A methionine set in the face of a β-sheet, with charged side chains on every side of it, is the most distinctive feature of this binding site. A binder here has to cover a small greasy patch and, at the same time, answer the charges around it. The target is the ribosomal subunit interface protein from Candidatus Andersenbacteria, and the binder is a minibinder, a small designed protein of 64 residues. Every structure and every outcome below is computed, not measured in an experiment, so whether any of these designs really binds is unknown.

Target sequence: MKYSLRTEHIKLTSQDKEKLEDCLNRLEKHVEPPFVTDVSIIQDTHHLKGNIIRCIIMIEHGKKVYRAERSEDTVQNAIDAVCAALKSELASDHDKRKQHS

Starting binder sequence: DLVPFEEGDPDYRLLKALMRIFRAANEYLEENPDASGERRRRVRRLARRSWEAIDRIFERKAAA

The methionine is the target's Met58. Near it lie the target's Ile56 and Val65, and around them are Arg6, Asp38, Glu60, Lys63, Lys64 and Arg67. The binder meets this surface with three elements. Its first strand, at the start of the chain, runs along the target strand that holds Val65 and Tyr66, and the backbone of binder Phe5 hydrogen-bonds with the backbone of Val65. Its first helix carries Tyr12, Leu15, Lys16, Met19, Phe22, Arg23 and Asn26 across the sheet. Its second helix adds Trp51, Ile54, Asp55 and Phe58.

Each step below makes one or two substitutions in the best design so far. A substitution is carried forward only if the new design is predicted to be better; otherwise the next step returns to the same parent. Before reading each outcome, try to guess it from the contacts.

The first step is Met19→Ala, in the middle of the binder's first helix. Met19 lies against the target's Met58 and Val65, greasy side chain against greasy side chain. Probably, Met19→Ala leaves the binder binding the target just as tightly, by the model's estimate, so the starting design stays the best so far. The short alanine only grazes Asp38 and Met58. Other binder residues, Phe22 and Ile54 among them, also cover Met58, which may be why the loss is tolerated.

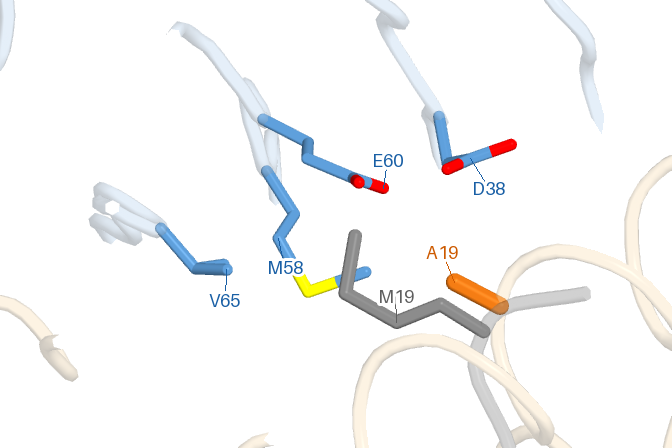
Close-up of Met19→Ala, with the old side chain in gray, the new one in orange and the target's Asp38, Met58, Glu60 and Val65 in blue. Here and below, any dashes link polar atoms that lie close in one sampled model; the discussion ignores those that don't recur across predictions.

The next step is Glu6→Lys, at the end of the binder's first strand. Glu6 rests on the target's Lys64, an acid beside a base. Per the model, Glu6→Lys probably does not alter affinity for the target, and the substitution is not kept. The new lysine makes only slight contact with Lys63 and Lys64. Elsewhere, binder Tyr12 gains a hydrogen bond to the backbone of Lys63, while binder Asp1 loses its salt bridge with Arg70. Placing like charges together would be expected to cost something, but a long, flexible lysine can probably turn away from its neighbors.

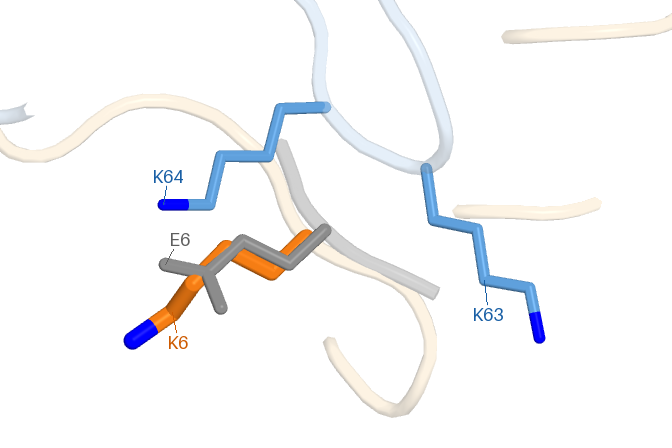
Close-up of Glu6→Lys beside the target's Lys63 and Lys64.

Asn26→Trp comes next, toward the far end of the first helix. Asn26 packs against the target's Arg6. Predicted binding of the target after Asn26→Trp remains comparable, and the parent is retained. The tryptophan also packs against Arg6 and finds no additional partner. The extra aromatic surface probably adds little because it has nothing new to cover.

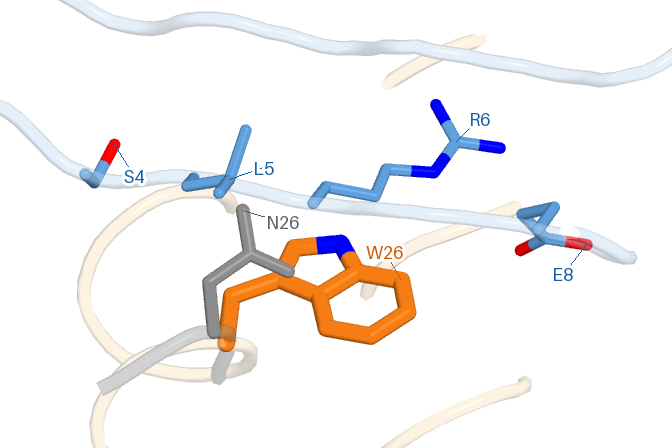
Close-up of Asn26→Trp near the target's Ser4, Leu5, Arg6 and Glu8.

Now the very first residue of the binder: Asp1→Asn. Asp1 forms a salt bridge with the target's Arg70, and asparagine is nearly the same size but uncharged. When the Asp1→Asn variant is scored, the predicted verdict is inconsequential, so Asp1 stays. Asn1 holds no steady contact with the target. Binder Leu2 now packs on Glu89, while binder Trp51 no longer packs on Met58. A salt bridge at the loose end of a chain is probably worth little.

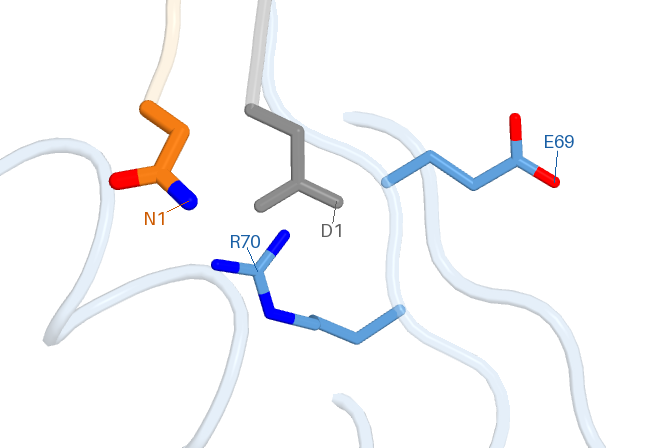
Close-up of Asp1→Asn beside the target's Glu69 and Arg70.

Lys16→Gln alters the first helix where it faces the target's Glu60. Lys16 packs against that glutamate and forms a salt bridge with it. The predicted effect of Lys16→Gln on binding is neutral, and the lysine is kept. Gln16 gives up the charge but still reaches Glu60 through a hydrogen bond. That surviving polar contact is a likely reason for the small effect.

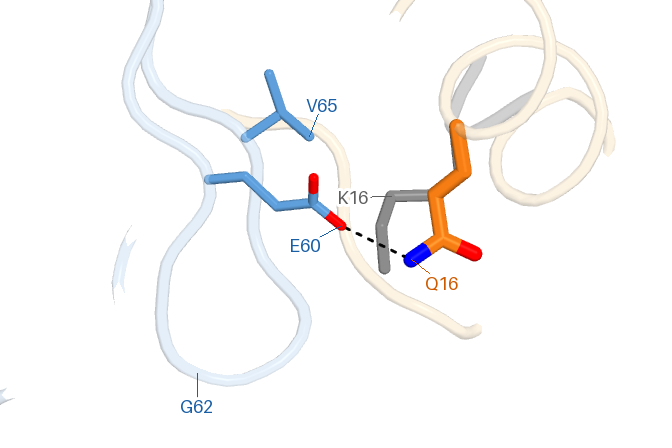
Close-up of Lys16→Gln near the target's Glu60, Gly62 and Val65.

The following step makes two substitutions on the first helix, Arg23→Ile + Asn26→Gln. Arg23 packs on the target's Val36 and forms salt bridges with both Asp38 and Glu60; Asn26 packs on Arg6. The Arg23→Ile + Asn26→Gln double substitution is predicted to compromise affinity for the target severely, and it is dropped. Neither new side chain can be placed with confidence. Isoleucine has no charge to offer two acidic residues, which probably matters here, although the pair was changed together and this step cannot divide the blame.

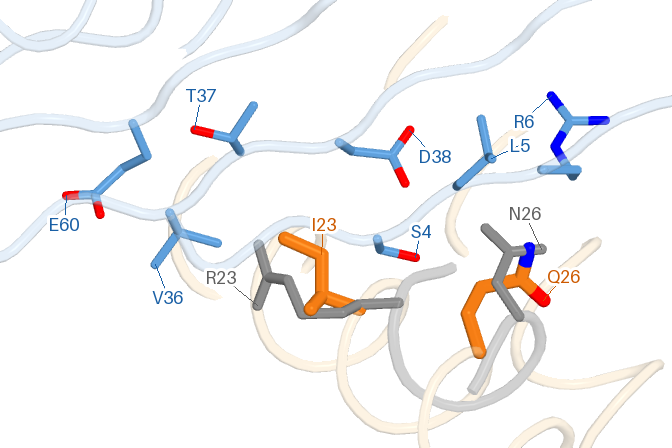
Close-up of Arg23→Ile + Asn26→Gln with the target's Ser4, Leu5, Arg6, Val36, Thr37, Asp38 and Glu60.

Glu6→Lys + Asp55→Glu pairs a substitution seen earlier with a new one on the second helix. Glu6 again rests on Lys64. Asp55 forms a salt bridge with the target's Arg67 but also lies close to Glu69, which carries the same negative charge. Probably, Glu6→Lys + Asp55→Glu leaves the binder binding the target just as tightly, according to the prediction, and neither change is carried forward. Lys6 again only skims Lys63 and Lys64, and Tyr12 again hydrogen-bonds to the backbone of Lys63. Glu55 forms its salt bridge with Arg54 instead of Arg67. The acid is kept and merely changes partners, which may explain the even result.

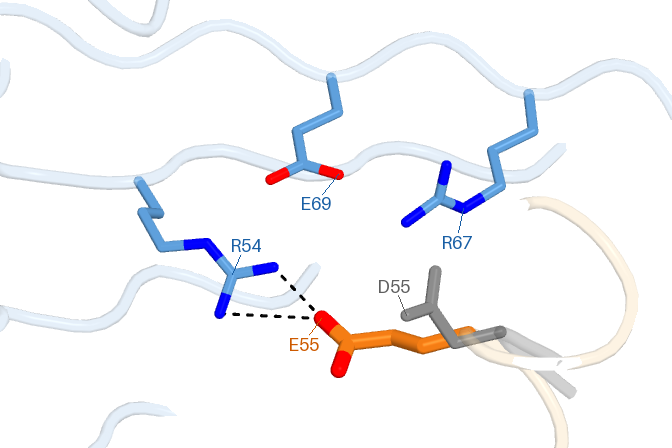
Close-up of Asp55→Glu among the target's Arg54, Arg67 and Glu69.

Phe22→Leu trims an aromatic ring on the first helix. Phe22 packs on the target's Arg6, Asp38 and Met58. Per the model, Phe22→Leu probably does not alter affinity for the target, so phenylalanine remains. Leu22 has only a light touch on Arg6, but binder Trp51 now packs on that arginine. This exchange of cover may offset the smaller side chain.

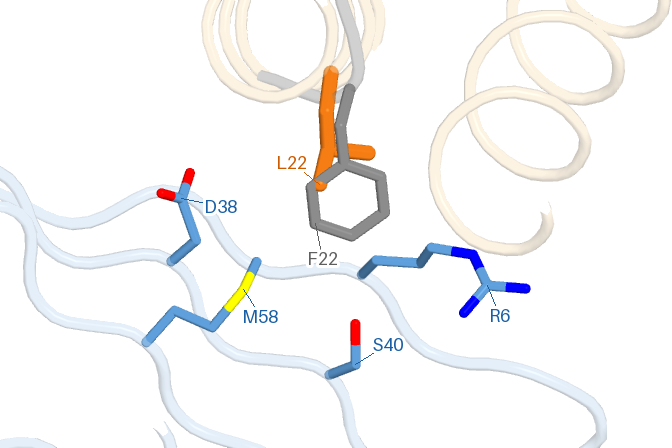
Close-up of Phe22→Leu near the target's Arg6, Asp38, Ser40 and Met58.

Position 6 returns with a different chemistry, Glu6→Leu. The residue being replaced is the same glutamate, lying on Lys64. Predicted binding of the target after Glu6→Leu deteriorates, and the substitution is rejected. The leucine has no well-defined position in the model. Lysine at this site was neutral, so the negative charge itself does not seem essential. A greasy side chain between two lysines, however, probably gains nothing from them.

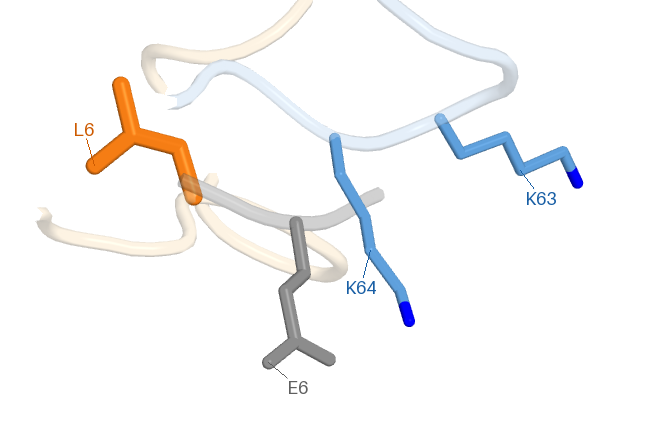
Close-up of Glu6→Leu beside the target's Lys63 and Lys64.

Arg23→Lys is a conservative test: one positive charge for another. Arg23 packs on Val36 and bridges Asp38 and Glu60. With the Arg23→Lys variant scored, the predicted verdict is detrimental, a plain loss, and arginine stays. The lysine cannot be placed with confidence. Charge alone therefore seems insufficient; arginine's larger, flatter charged group is probably better able to serve two acids at once.

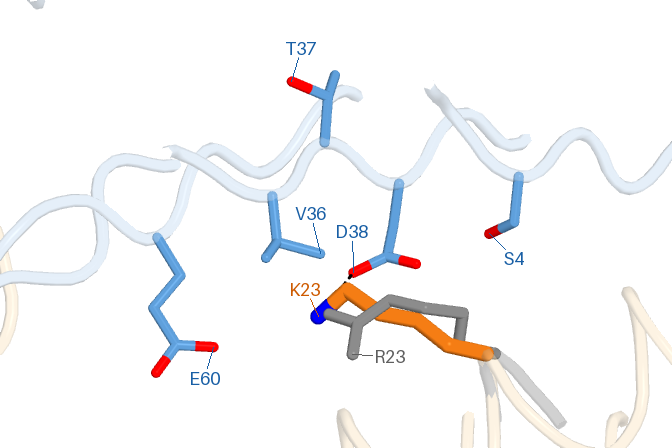
Close-up of Arg23→Lys near the target's Ser4, Val36, Thr37, Asp38 and Glu60.

The second helix is next, with Trp51→Gln. Trp51 spreads over the target's Ile56, Met58 and Arg67, so this substitution exchanges a large aromatic side chain for a smaller polar one. The predicted effect of Trp51→Gln on binding is strongly favorable, and the variant becomes the best design so far. Gln51 hydrogen-bonds to Ser40 and still packs on Ile56. The likely gain is a polar partner for the serine, which the tryptophan did not engage.

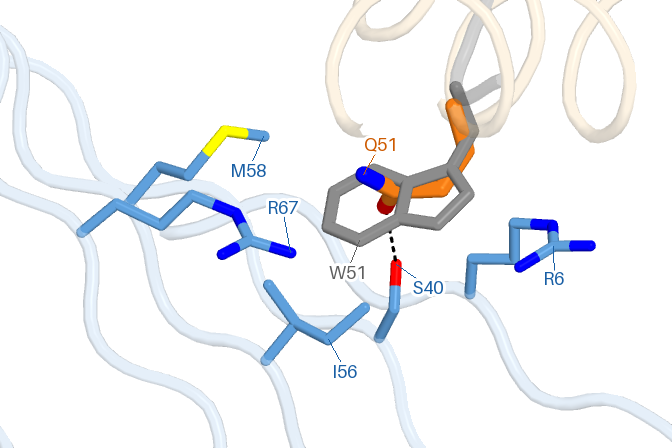
Close-up of Trp51→Gln with the target's Arg6, Ser40, Ile56, Met58 and Arg67.

With Gln51 in place, the next step is Tyr12→Glu + Arg23→Leu. In this parent, Tyr12 packs on Lys63 and hydrogen-bonds to its backbone, while Arg23 packs on Val36 and Asp38 and keeps its salt bridges with Asp38 and Glu60. The Tyr12→Glu + Arg23→Leu pair is predicted to compromise affinity for the target severely, and the parent is retained. Neither new side chain has a confident position. The loss of Arg23's charge opposite two acids is a probable contributor, but the share due to Tyr12 remains unknown.

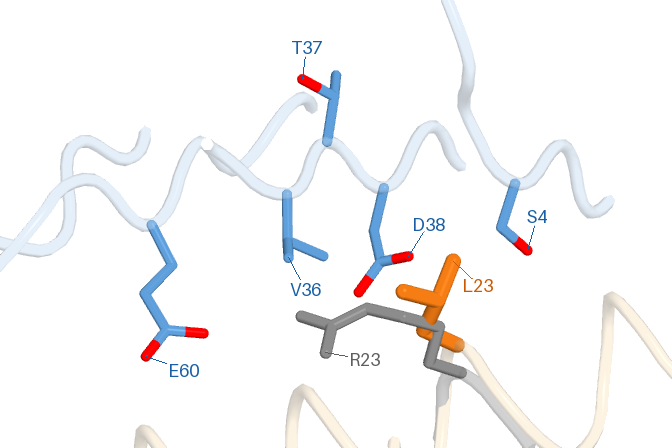
Close-up of Arg23→Leu near the target's Ser4, Val36, Thr37, Asp38 and Glu60.

Asp1→Ser + Tyr12→Trp changes the start of the strand and the start of the first helix. Asp1 has its salt bridge with Arg70; Tyr12 has its packing on Lys63 and its hydrogen bond to that residue's backbone. Probably, Asp1→Ser + Tyr12→Trp leaves the binder binding the target more tightly, as predicted, and both substitutions are carried forward. Ser1 has no steady contact, whereas Trp12 packs on Lys63, Lys64 and Val65. The wider aromatic surface is the likelier source of the gain, since losing the charge at position 1 was neutral earlier, but neither substitution is isolated here.

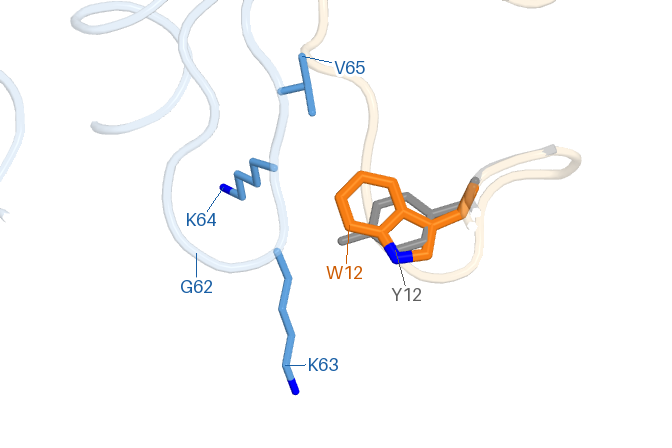
Close-up of Tyr12→Trp with the target's Gly62, Lys63, Lys64 and Val65.

Leu2→Phe enlarges a side chain near the start of the strand. Leu2 has only a glancing contact with the target's Glu89. Per the model, Leu2→Phe probably does not alter affinity for the target, and leucine is kept. Phe2 packs more fully on Glu89. More contact with a charged side chain is probably of limited value to a greasy ring.

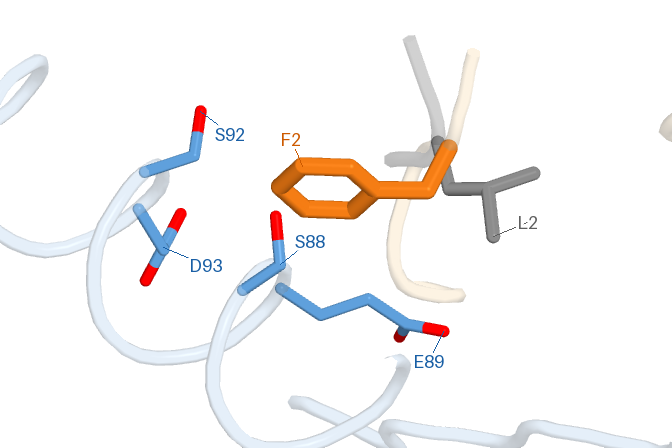
Close-up of Leu2→Phe near the target's Ser88, Glu89, Ser92 and Asp93.

Two residues along, the step is Pro4→Ile. Pro4 packs on the target's Lys64, Tyr66 and Asp93. Predicted binding of the target after Pro4→Ile improves, and isoleucine joins the best design so far. Ile4 keeps Lys64 and Tyr66 and exchanges Asp93 for Glu89. The backbone of Ser1 now hydrogen-bonds with the backbone of Glu69 and to Arg70, and Leu2 packs on Ala68; Gln51 loses its packing on Ile56. The better-anchored strand is probably what helps.

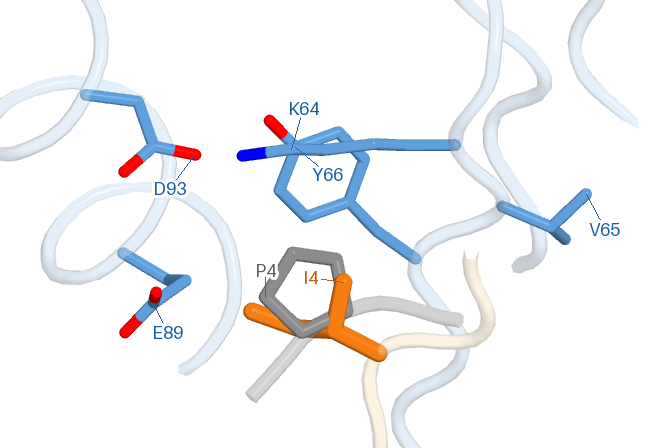
Close-up of Pro4→Ile with the target's Lys64, Val65, Tyr66, Glu89 and Asp93.

Lys16→His revisits the residue opposite Glu60. Lys16 still packs on that glutamate and forms its salt bridge. With the Lys16→His variant scored, the predicted verdict is heavily detrimental, and lysine stays. His16 scarcely meets Glu60, and the backbone hydrogen bonds of Ser1 disappear, as does Leu2's packing on Ala85. Glutamine kept a hydrogen bond to Glu60 and was neutral in an earlier parent; histidine, shorter than lysine, probably fails to hold that partner.

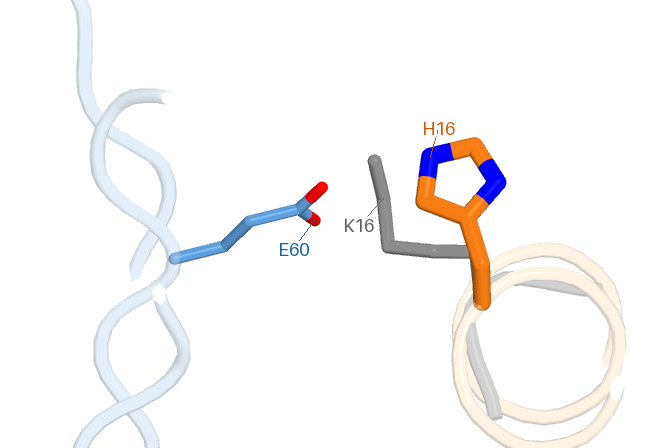
Close-up of Lys16→His beside the target's Glu60.

Val3→Gly removes a side chain from the strand. Val3 contributes through its backbone, which hydrogen-bonds with the backbone of Arg67. The predicted effect of Val3→Gly on binding is detrimental, and valine is retained. Gly3 keeps that same hydrogen bond, and Gln51 packs on Ile56 again, but Leu2 loses Leu86 and Ile4 loses Lys64. Glycine is the most flexible residue, so the strand probably holds its neighbors less firmly.

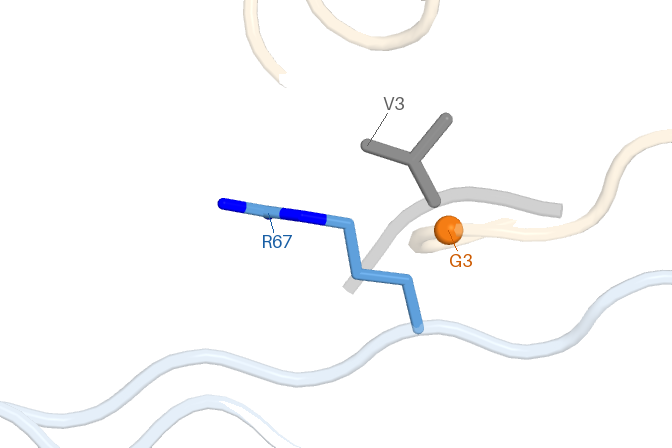
Close-up of Val3→Gly beside the target's Arg67.

Phe22→Leu + Asp55→Pro touches both helices. Phe22 packs on Arg6, Asp38 and Met58; Asp55 now has salt bridges with both Arg54 and Arg67. The Phe22→Leu + Asp55→Pro pair is predicted to compromise affinity for the target severely, and it is not kept. Leu22 grazes Arg6 and Met58, and Pro55 packs on Arg67 without any charge to offer. Ser1 loses its backbone hydrogen bonds, too. Phe22→Leu alone was neutral in an earlier parent, so suspicion falls on proline, which lacks the acid and fits poorly within a helix; the pairing leaves that unproven.

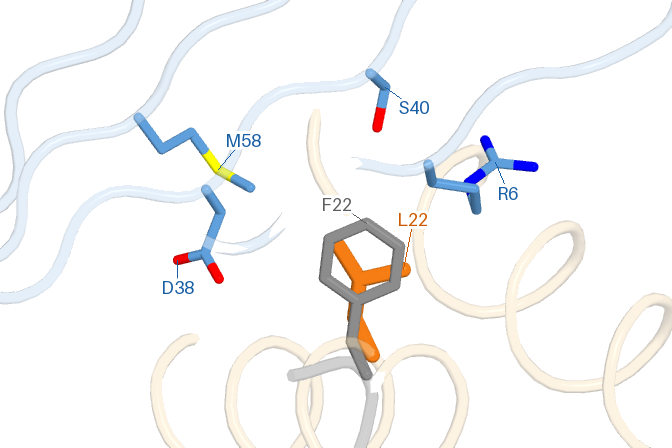
Close-up of Phe22→Leu near the target's Arg6, Asp38, Ser40 and Met58.

Leu2→Phe + Phe22→Trp enlarges two greasy side chains at once. Leu2 now packs on Ala68, Ala85, Leu86 and Glu89, and Phe22 still covers Arg6, Asp38 and Met58. Probably, Leu2→Phe + Phe22→Trp leaves the binder binding the target just as tightly, the model predicts, so neither is adopted. Phe2 packs on Tyr66, Ala68, Leu86 and Glu89; Trp22 moves to Ser4, Arg6, Asp38 and Val39. Binder Phe58 gains Met58, while Ile4 loses Glu89. Gains and losses seem roughly to cancel.

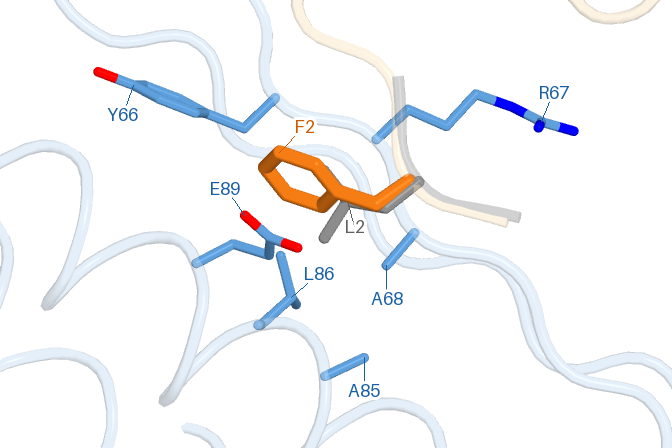
Close-up of Leu2→Phe near the target's Tyr66, Arg67, Ala68, Ala85, Leu86 and Glu89.

The overall best is therefore the design that carries Asp1→Ser, Pro4→Ile, Tyr12→Trp and Trp51→Gln, and it is predicted to bind far better than the starting design.

Final binder sequence: SLVIFEEGDPDWRLLKALMRIFRAANEYLEENPDASGERRRRVRRLARRSQEAIDRIFERKAAA

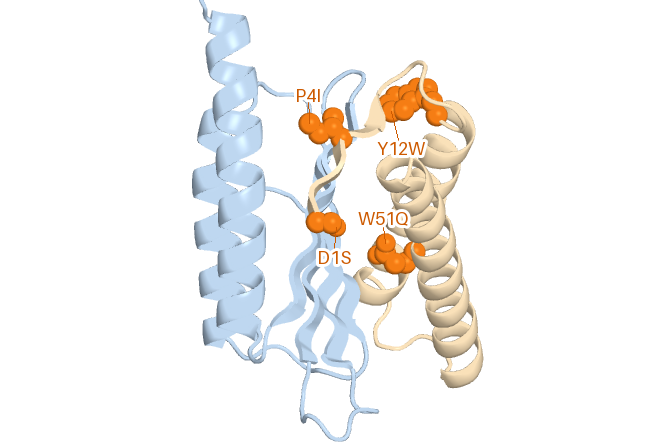
The whole final complex, with the target in pale blue, the binder in pale orange and the side chains that differ from the start as orange spheres.

What, then, do the predictions favor against this target? Most clearly, an arginine at binder position 23, facing Asp38 and Glu60. Lysine there is worse on its own, and isoleucine and leucine each appear in pairs that fare far worse. At position 16, the side chain should hold on to Glu60: lysine and glutamine both do, while histidine does not and is costly.

Position 51 favors a modest polar side chain that can hydrogen-bond to Ser40 over a large aromatic one. Position 12 appears to favor a broad aromatic lying over Lys63, Lys64 and Val65, though tryptophan arrived there together with a change at position 1. At position 4, isoleucine is preferred to proline, and position 3 should keep valine rather than flexible glycine, so that the strand stays paired with the target's edge.

Other positions are more forgiving. Position 6, beside the lysines, accepts glutamate or lysine but not leucine. Position 55 accepts either acid facing Arg54 and Arg67, and proline there is best avoided, with the caution that it was tried only in a pair. Positions 2 and 22 tolerate greasy side chains of different sizes, and alanine at 19 and tryptophan at 26 change little. Phe5, Glu7, Leu15, Ile54 and Phe58 also touch the target in the final model, but none was varied, so their importance remains open.

In short, the predictions favor matching each charge or polar group with a side chain that truly reaches it, keeping the first strand firm, and not expecting extra bulk to help unless it finds something new to cover.